A tryptophan on a helix, with its broad aromatic ring, is the most distinctive residue of this site on LYR motif-containing protein 2 from Bdelloidea. The binder is a nanobody, numbered sequentially rather than by an antibody scheme. All structures and outcomes here come from computation, not from experiment.

Target: MNQLSLKHFIVRSQVVALYRDIMRTLLKIDDQDYRKEMREWARTEFNRCRKLTDLGEIRTQVALGRRHLNELKLTMQMAS

Starting binder: EVQLVESGGGLVQAGGSLRLSCVASGIDVGLAMMAWYRQPPGNERDWVATILYESTRYADSVKGRFTVSRDNAKNTLYLQMNSLEPEDTATYYCWDRARKIWGQGTLVTVSS

Predicted complex (target, then binder):
């Protein structure tokens, strides 16, 4: 495994971890239809990210997704 | 309370462009699943576009002509409509998916 392959593996592992965190957070949505739609959108975004090959682009998407997840968690805390 | 207020509708010639705005209060539009719908005269509301974070989806009838976007600093959702056709004539509504709240609508009339 060359160095680029190792870096891609590490960053892709971060994508998987983010996706799991997002899906766990979305399970807390009370409205069943809305929860289903949000999870479908998250799955679509995860699959798109897995097909990305540029390391910088993947890292950017992970950072953005982490920010959005944190903001979603805060919004859900305030609503409940 | 949550409120959505659409504006920017009007009369435009076929081939023209309009940008609709939906100003939100009581929610953060950047964190919400927001959509545009339209109701042609005498018909039911049809889905136009949905935005969630950086991801967008469009009805086939508007793909390539319409673009949904938002400005989080102004808490505003936009619908840029290009290459308008008479079939685009409708009252356009913004929609907060999670709260099932509609705006009042803004009328777009496209003349041939």
């Amino acid at each position: 495994m060359n160095q680029l392959s190792l870096k891609h593996f590490i960053v892709r592992s971060q994508v998987v971890a983010l996706y799991r965190d997002i899906m766990r957070t979305l399970l807390k949505i009370d409205d069943q239809d809305y929860r289903k739609e949000m999870r479908e959108w998250a799955r679509t975004e995860f699959n798109r990210c897995r097909k990305l090959t540029d390391l910088g682009e993947i890292r950017t998407q992970v950072a953005l997704g982490r920010r959005h997840l944190n903001e979603l968690k805060l919004t859900m805390q305030m609503a409940s | 309370e949550v409120q959505l207020v659409e504006s920017g509708g009007g009369l435009v010639q076929a081939g023209g462009s309009l940008r609709l705005s939906c100003v939100a209060s009581g929610i953060d539009v950047g964190l919400a699943m927001m959509a545009w719908y339209r109701q042609p005269p005498g018909n039911e509301r049809d889905w136009v576009a949905t935005i969630l974070y950086e991801s967008t989806r469009y009805a086939d009838s508007v793909k390539g002509r319409f673009t949904v976007s938002r400005d989080n600093a102004k808490n505003t959702l936009y619908l840029q409509m290009n290459s308008l056709e008479p079939e685009d004539t409708a009252t356009y509504y913004c929609w907060d998916r999670a709260r099932k709240i509609w705006g009042q609508g803004t009328l777009v009339t496209v003349s041939s």

Each variant is compared with the reference, the best design so far. Changed residues are always the binder's, and the residues they touch are the target's.

What happens with histidine in place of Leu31 and isoleucine in place of Arg57? Leu31, in CDR1, rests against Glu71. Arg57, in CDR2, forms a salt bridge with Glu40, lies on Trp41 and hydrogen-bonds to Thr44. The pair is predicted to be harmful, and the model cannot place the binder reliably. Isoleucine cannot make arginine's polar bonds, but either change could be responsible.

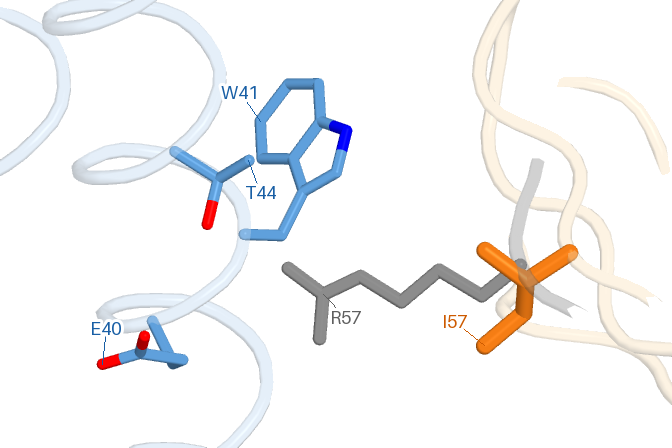
Isoleucine in place of Arg57 near Glu40, Trp41 and Thr44, with the old side chain gray, the new one orange and the target's residues blue. In every panel, a dashed line is a polar contact in that particular model; only those that persist from model to model count as bonds in the text.

How does leucine in place of Thr50 fare? This CDR2 threonine sits against Trp41. The variant ranks worse, with no dependable placement on the target. Leucine may be too bulky beside the ring.

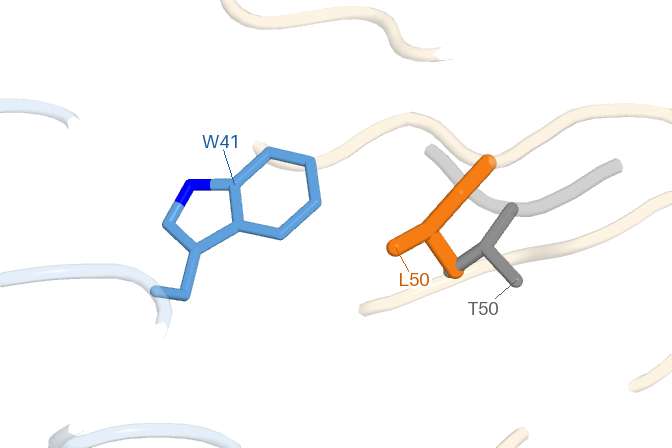
Leucine in place of Thr50, beside Trp41.

What about leucine in place of Ala32 with tryptophan in place of Arg57? Ala32, in CDR1, has no consistent partner, while Arg57 touches Glu40, Trp41 and Thr44. This variant comes out ahead in the prediction and becomes the reference. Leu32 reaches Leu72 and Thr75, and Trp57 keeps only Trp41. The binder's Val29 and Tyr53 gain contacts as its Leu31 and Met33 lose some. Added nonpolar contact plausibly outweighs the lost salt bridge, though neither change can be credited alone.

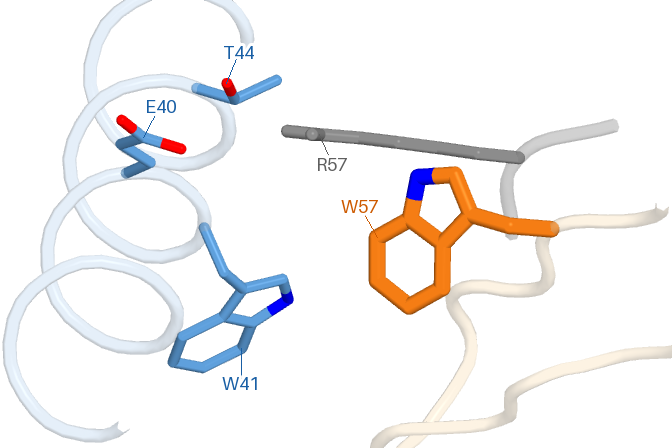
Tryptophan in place of Arg57, with Glu40, Trp41 and Thr44.

What does tyrosine in place of Arg99 do? This CDR3 arginine only grazes Thr75. The change is computed to be unfavorable. Tyr99 meets Ala79, but the binder's Val29 leaves Leu74 and Met78, and its Leu32 leaves Leu72. The new contact may not repay those losses.

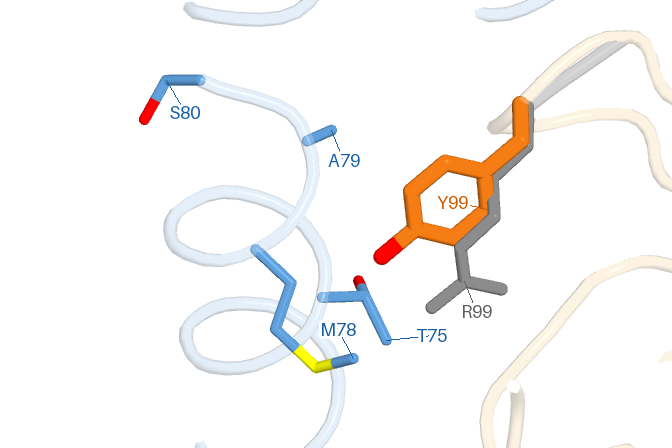
Tyrosine in place of Arg99, near Thr75, Met78 and Ala79.

And isoleucine in place of Leu32 with leucine in place of Met33? Leu32 touches Leu72 and Thr75, and its CDR1 neighbor Met33 touches Tyr34. The variant comes out behind in the prediction. Leu33 adds Met38, but Ile32 keeps only Thr75, and the binder's Val29 loses its contacts. Side-chain shape may matter here, since both changes remain hydrophobic.

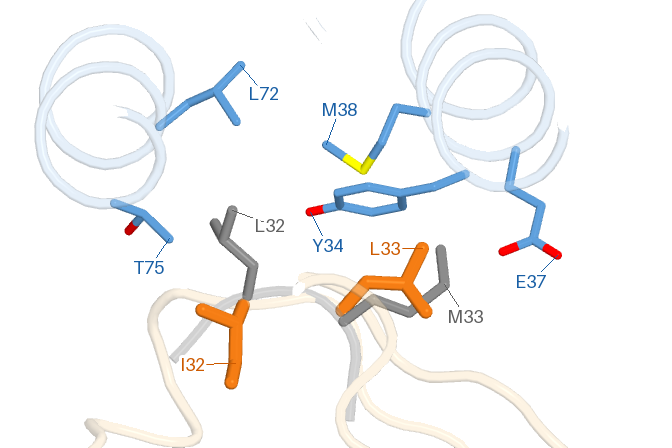
Isoleucine in place of Leu32 and leucine in place of Met33, with Tyr34, Met38, Leu72 and Thr75.

What follows from glycine in place of Met33 and valine in place of Tyr53? Met33 touches Tyr34. Tyr53, in CDR2, lies against Trp41 and His68 and hydrogen-bonds to the latter's backbone. The pair ranks far worse, and no trustworthy binding position emerges. Shrinking both residues probably removes too much contact surface.

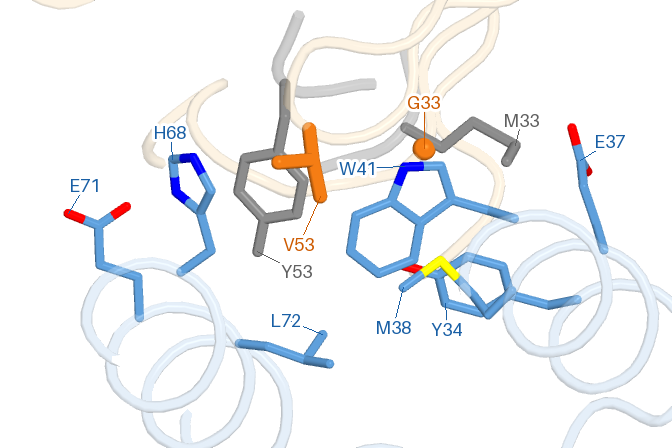
Glycine in place of Met33 and valine in place of Tyr53, with Tyr34, Trp41 and His68.

How does aspartate in place of Leu32 compare? The leucine lies against Leu72 and Thr75. The change is predicted to be harmless, ranking about level, and the reference stays. Asp32 hydrogen-bonds to Thr75. The binder's Leu31 regains Glu71 and its Met33 regains Glu37, while its Val29 loses contact. These gains may offset the lost nonpolar contacts.

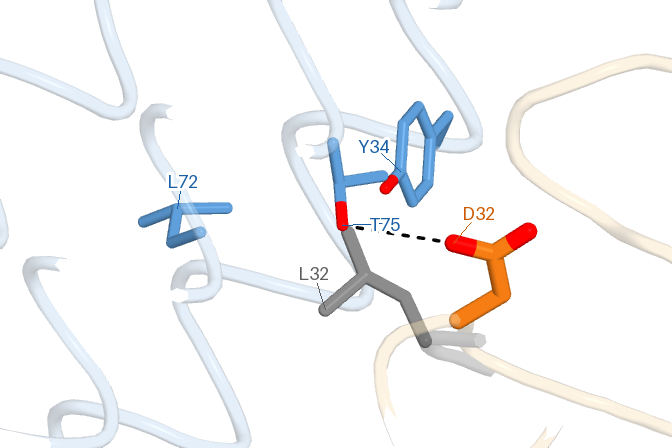
Aspartate in place of Leu32, with Tyr34, Leu72 and Thr75.

What of isoleucine in place of Leu32 with glutamate in place of Leu52? Leu32 touches Leu72 and Thr75, while Leu52, in CDR2, nestles against Met38 and Trp41. The combination is computed to be strongly unfavorable, leaving the binder's position uncertain. Burying a charge against those nonpolar residues is a likely cost, although the glutamate is not tested alone.

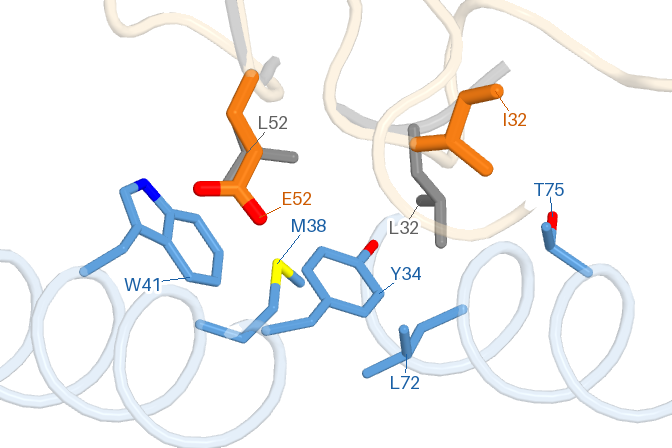
Isoleucine in place of Leu32 and glutamate in place of Leu52, overlaid on the reference pose with Met38, Trp41, Leu72 and Thr75.

What happens with phenylalanine in place of Tyr53? The tyrosine touches Trp41 and His68, with a hydrogen bond to the His68 backbone. The variant comes out far ahead in the prediction and becomes the reference, retaining Leu32 and Trp57. Phe53 gives up the hydrogen bond, keeps both neighbors and adds Glu71. The binder's Glu54 now reaches Leu64, though its Val29 leaves Leu74 and Met78. Without the hydroxyl, the ring may settle more snugly and be less costly to bury.

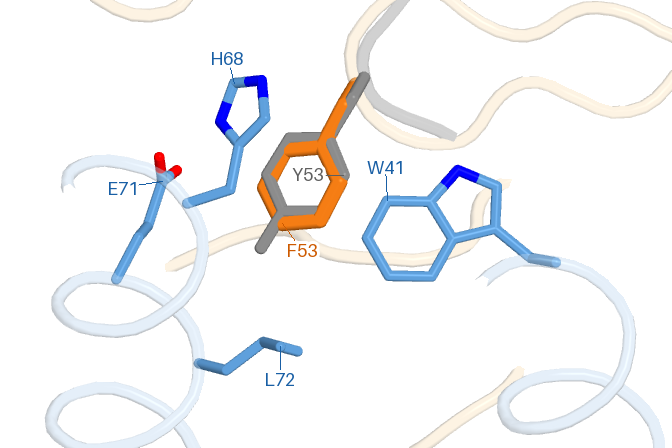
Phenylalanine in place of Tyr53, among Trp41, His68, Glu71 and Leu72.

How does arginine in place of Leu32 fare? Leu32 still rests on Leu72 and Thr75. The change is predicted to be very harmful. Arg32 merely brushes Thr75, and the binder's Asp28 loses Met78. Unlike the short aspartate, this long, charged side chain seems to find no bond to replace leucine's contacts.

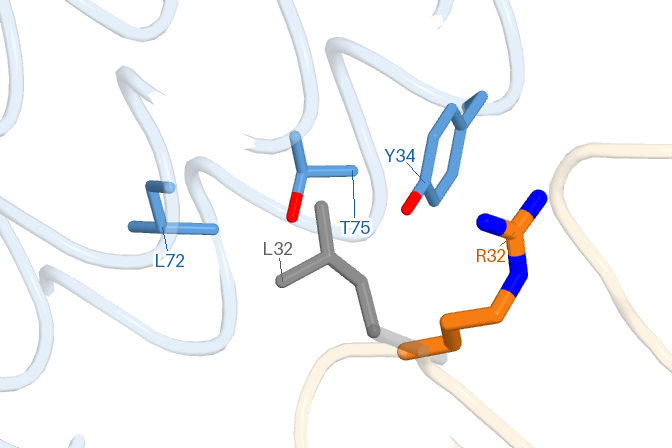
Arginine in place of Leu32, with Tyr34, Leu72 and Thr75.

What does valine in place of Glu54 do? This CDR2 glutamate lies along Leu64 and hydrogen-bonds to His68. The variant ranks worse. Val54 makes no lasting contact, probably because it is short and its side chain cannot hydrogen-bond.

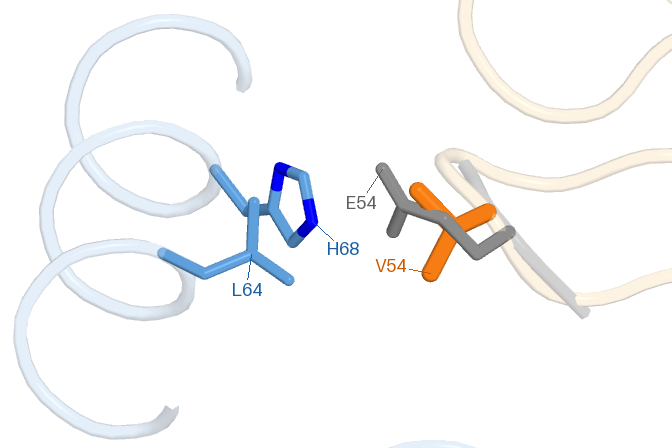
Valine in place of Glu54, near Leu64 and His68.

And isoleucine in place of Glu54? The contacts at stake are again Leu64 and His68. This change is computed to be unfavorable. Ile54 only skims Leu64. Together with valine, it suggests that nonpolar bulk does not replace glutamate's reach and its bond to His68.

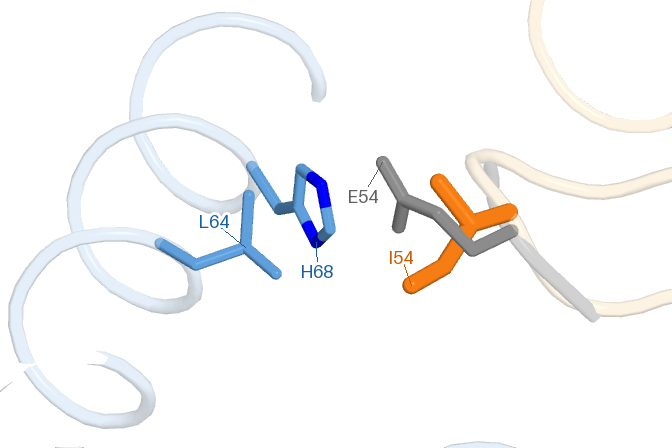
Isoleucine in place of Glu54, near Leu64 and His68.

What about glutamine in place of Leu32, the residue against Leu72 and Thr75? The variant comes out behind in the prediction. Gln32 hardly meets Thr75, the binder's Asp28 loses Met78, and its Phe53 loses Glu71. Like arginine, glutamine appears to supply neither leucine's fit nor aspartate's hydrogen bond.

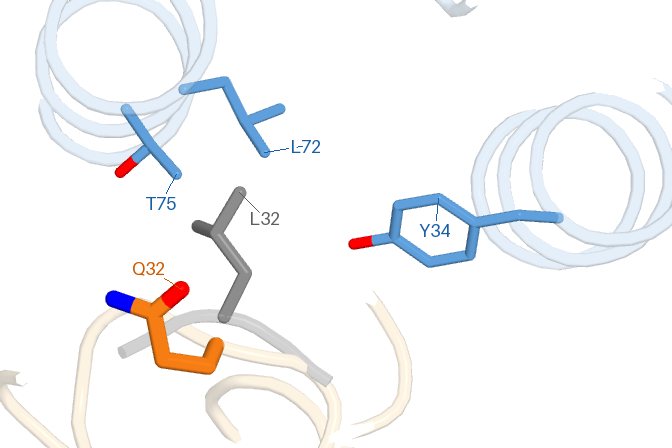
Glutamine in place of Leu32, with Tyr34, Leu72 and Thr75.

How does serine in place of Phe53 compare? The ring touches Trp41, His68 and Glu71. This variant ranks far worse. Ser53 touches and hydrogen-bonds to His68, but the binder shifts: its Leu31 moves onto Arg67 and His68, while its Asp28, Leu32 and Glu54 lose contacts. The ring probably anchors the arrangement in a way a small polar group cannot.

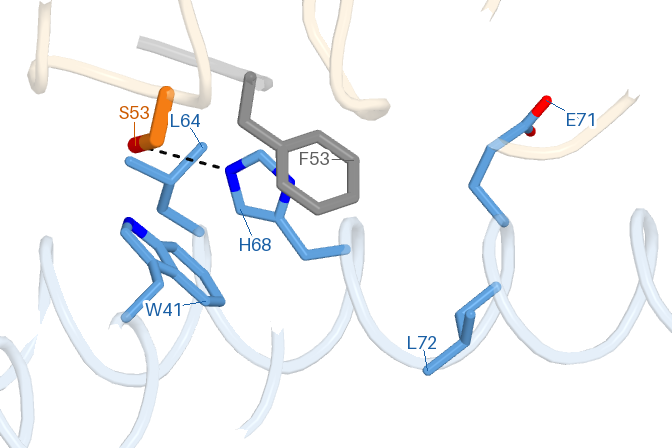
Serine in place of Phe53, with Trp41, Leu64, His68 and Glu71.

What follows from isoleucine in place of Met33, which leans on Tyr34? The change is predicted to be strongly harmful. Ile33 keeps Tyr34 and adds Met38, so the contacts do not explain the result. Methionine's flexible, unbranched chain may simply fit better.

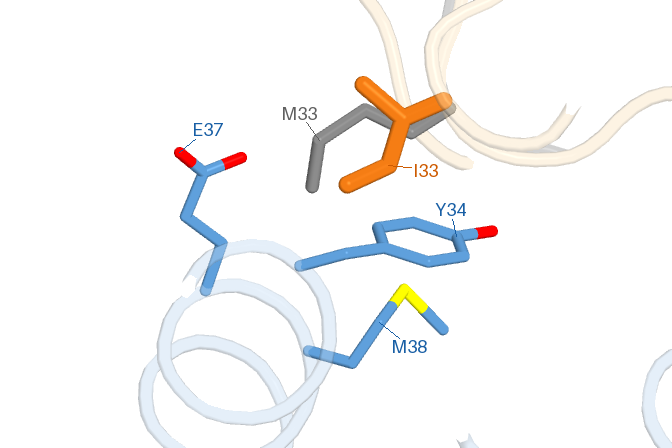
Isoleucine in place of Met33, with Tyr34, Glu37 and Met38.

What happens with asparagine in place of Leu31, which now only grazes Glu71? The variant comes out far behind in the prediction. Asn31 makes fuller contact with Glu71, but the binder's Asp28 loses Met78, its Leu32 loses Leu72 and its Phe53 loses Glu71. Leu31 may help position its neighbors despite touching little itself.

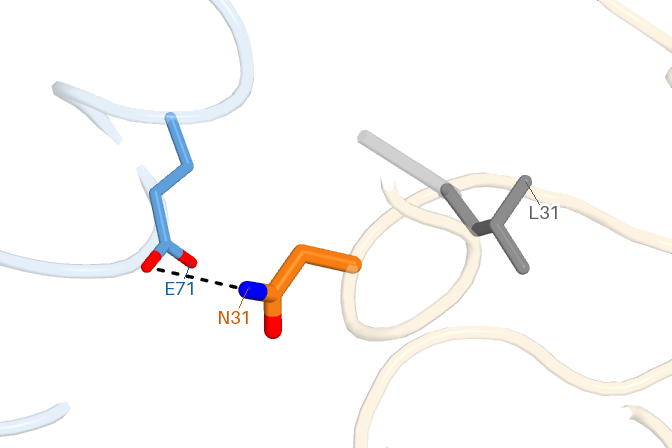
Asparagine in place of Leu31 beside Glu71, with the earlier binder overlaid on the new pose.

The best design overall carries leucine in place of Ala32, phenylalanine in place of Tyr53 and tryptophan in place of Arg57. It ranks far better than the start, and its predicted interface is moderately confident.

Final binder: EVQLVESGGGLVQAGGSLRLSCVASGIDVGLLMMAWYRQPPGNERDWVATILFESTWYADSVKGRFTVSRDNAKNTLYLQMNSLEPEDTATYYCWDRARKIWGQGTLVTVSS

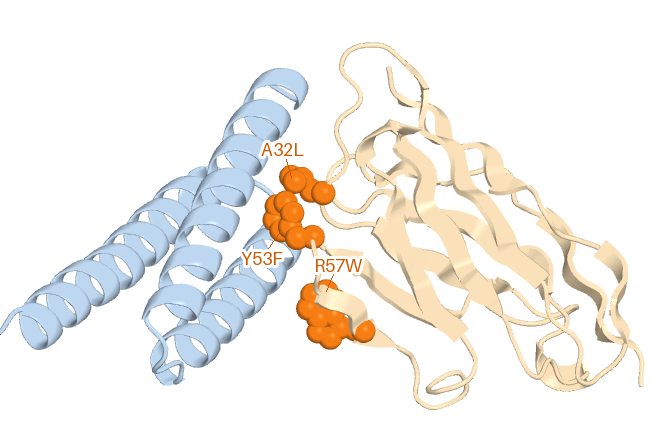
The final complex, with the target pale blue, the binder pale orange and the side chains that differ from the start as orange spheres.

The predictions favor a binder that surrounds the target's Trp41 with nonpolar side chains: Leu52, Trp57 and, most clearly, Phe53, which also reaches His68 and Glu71. At binder position 32 they favor leucine against Leu72 and Thr75, though aspartate does about as well in the Tyr53 background. They also favor keeping Leu31, Thr50 and Arg99, along with Met33 against Tyr34 and Glu54 bonded to His68. The binder's Arg97 and Lys100 make salt bridges to the target's acidic Asp31, and Arg97 also to Glu37, but neither is varied.

The predictions argue against a small residue at binder position 53, long polar side chains at 32, isoleucine at 33, branched nonpolar residues at 54 and, less certainly, a charge at 52. A new contact is expected to help little if the neighboring contacts loosen in exchange.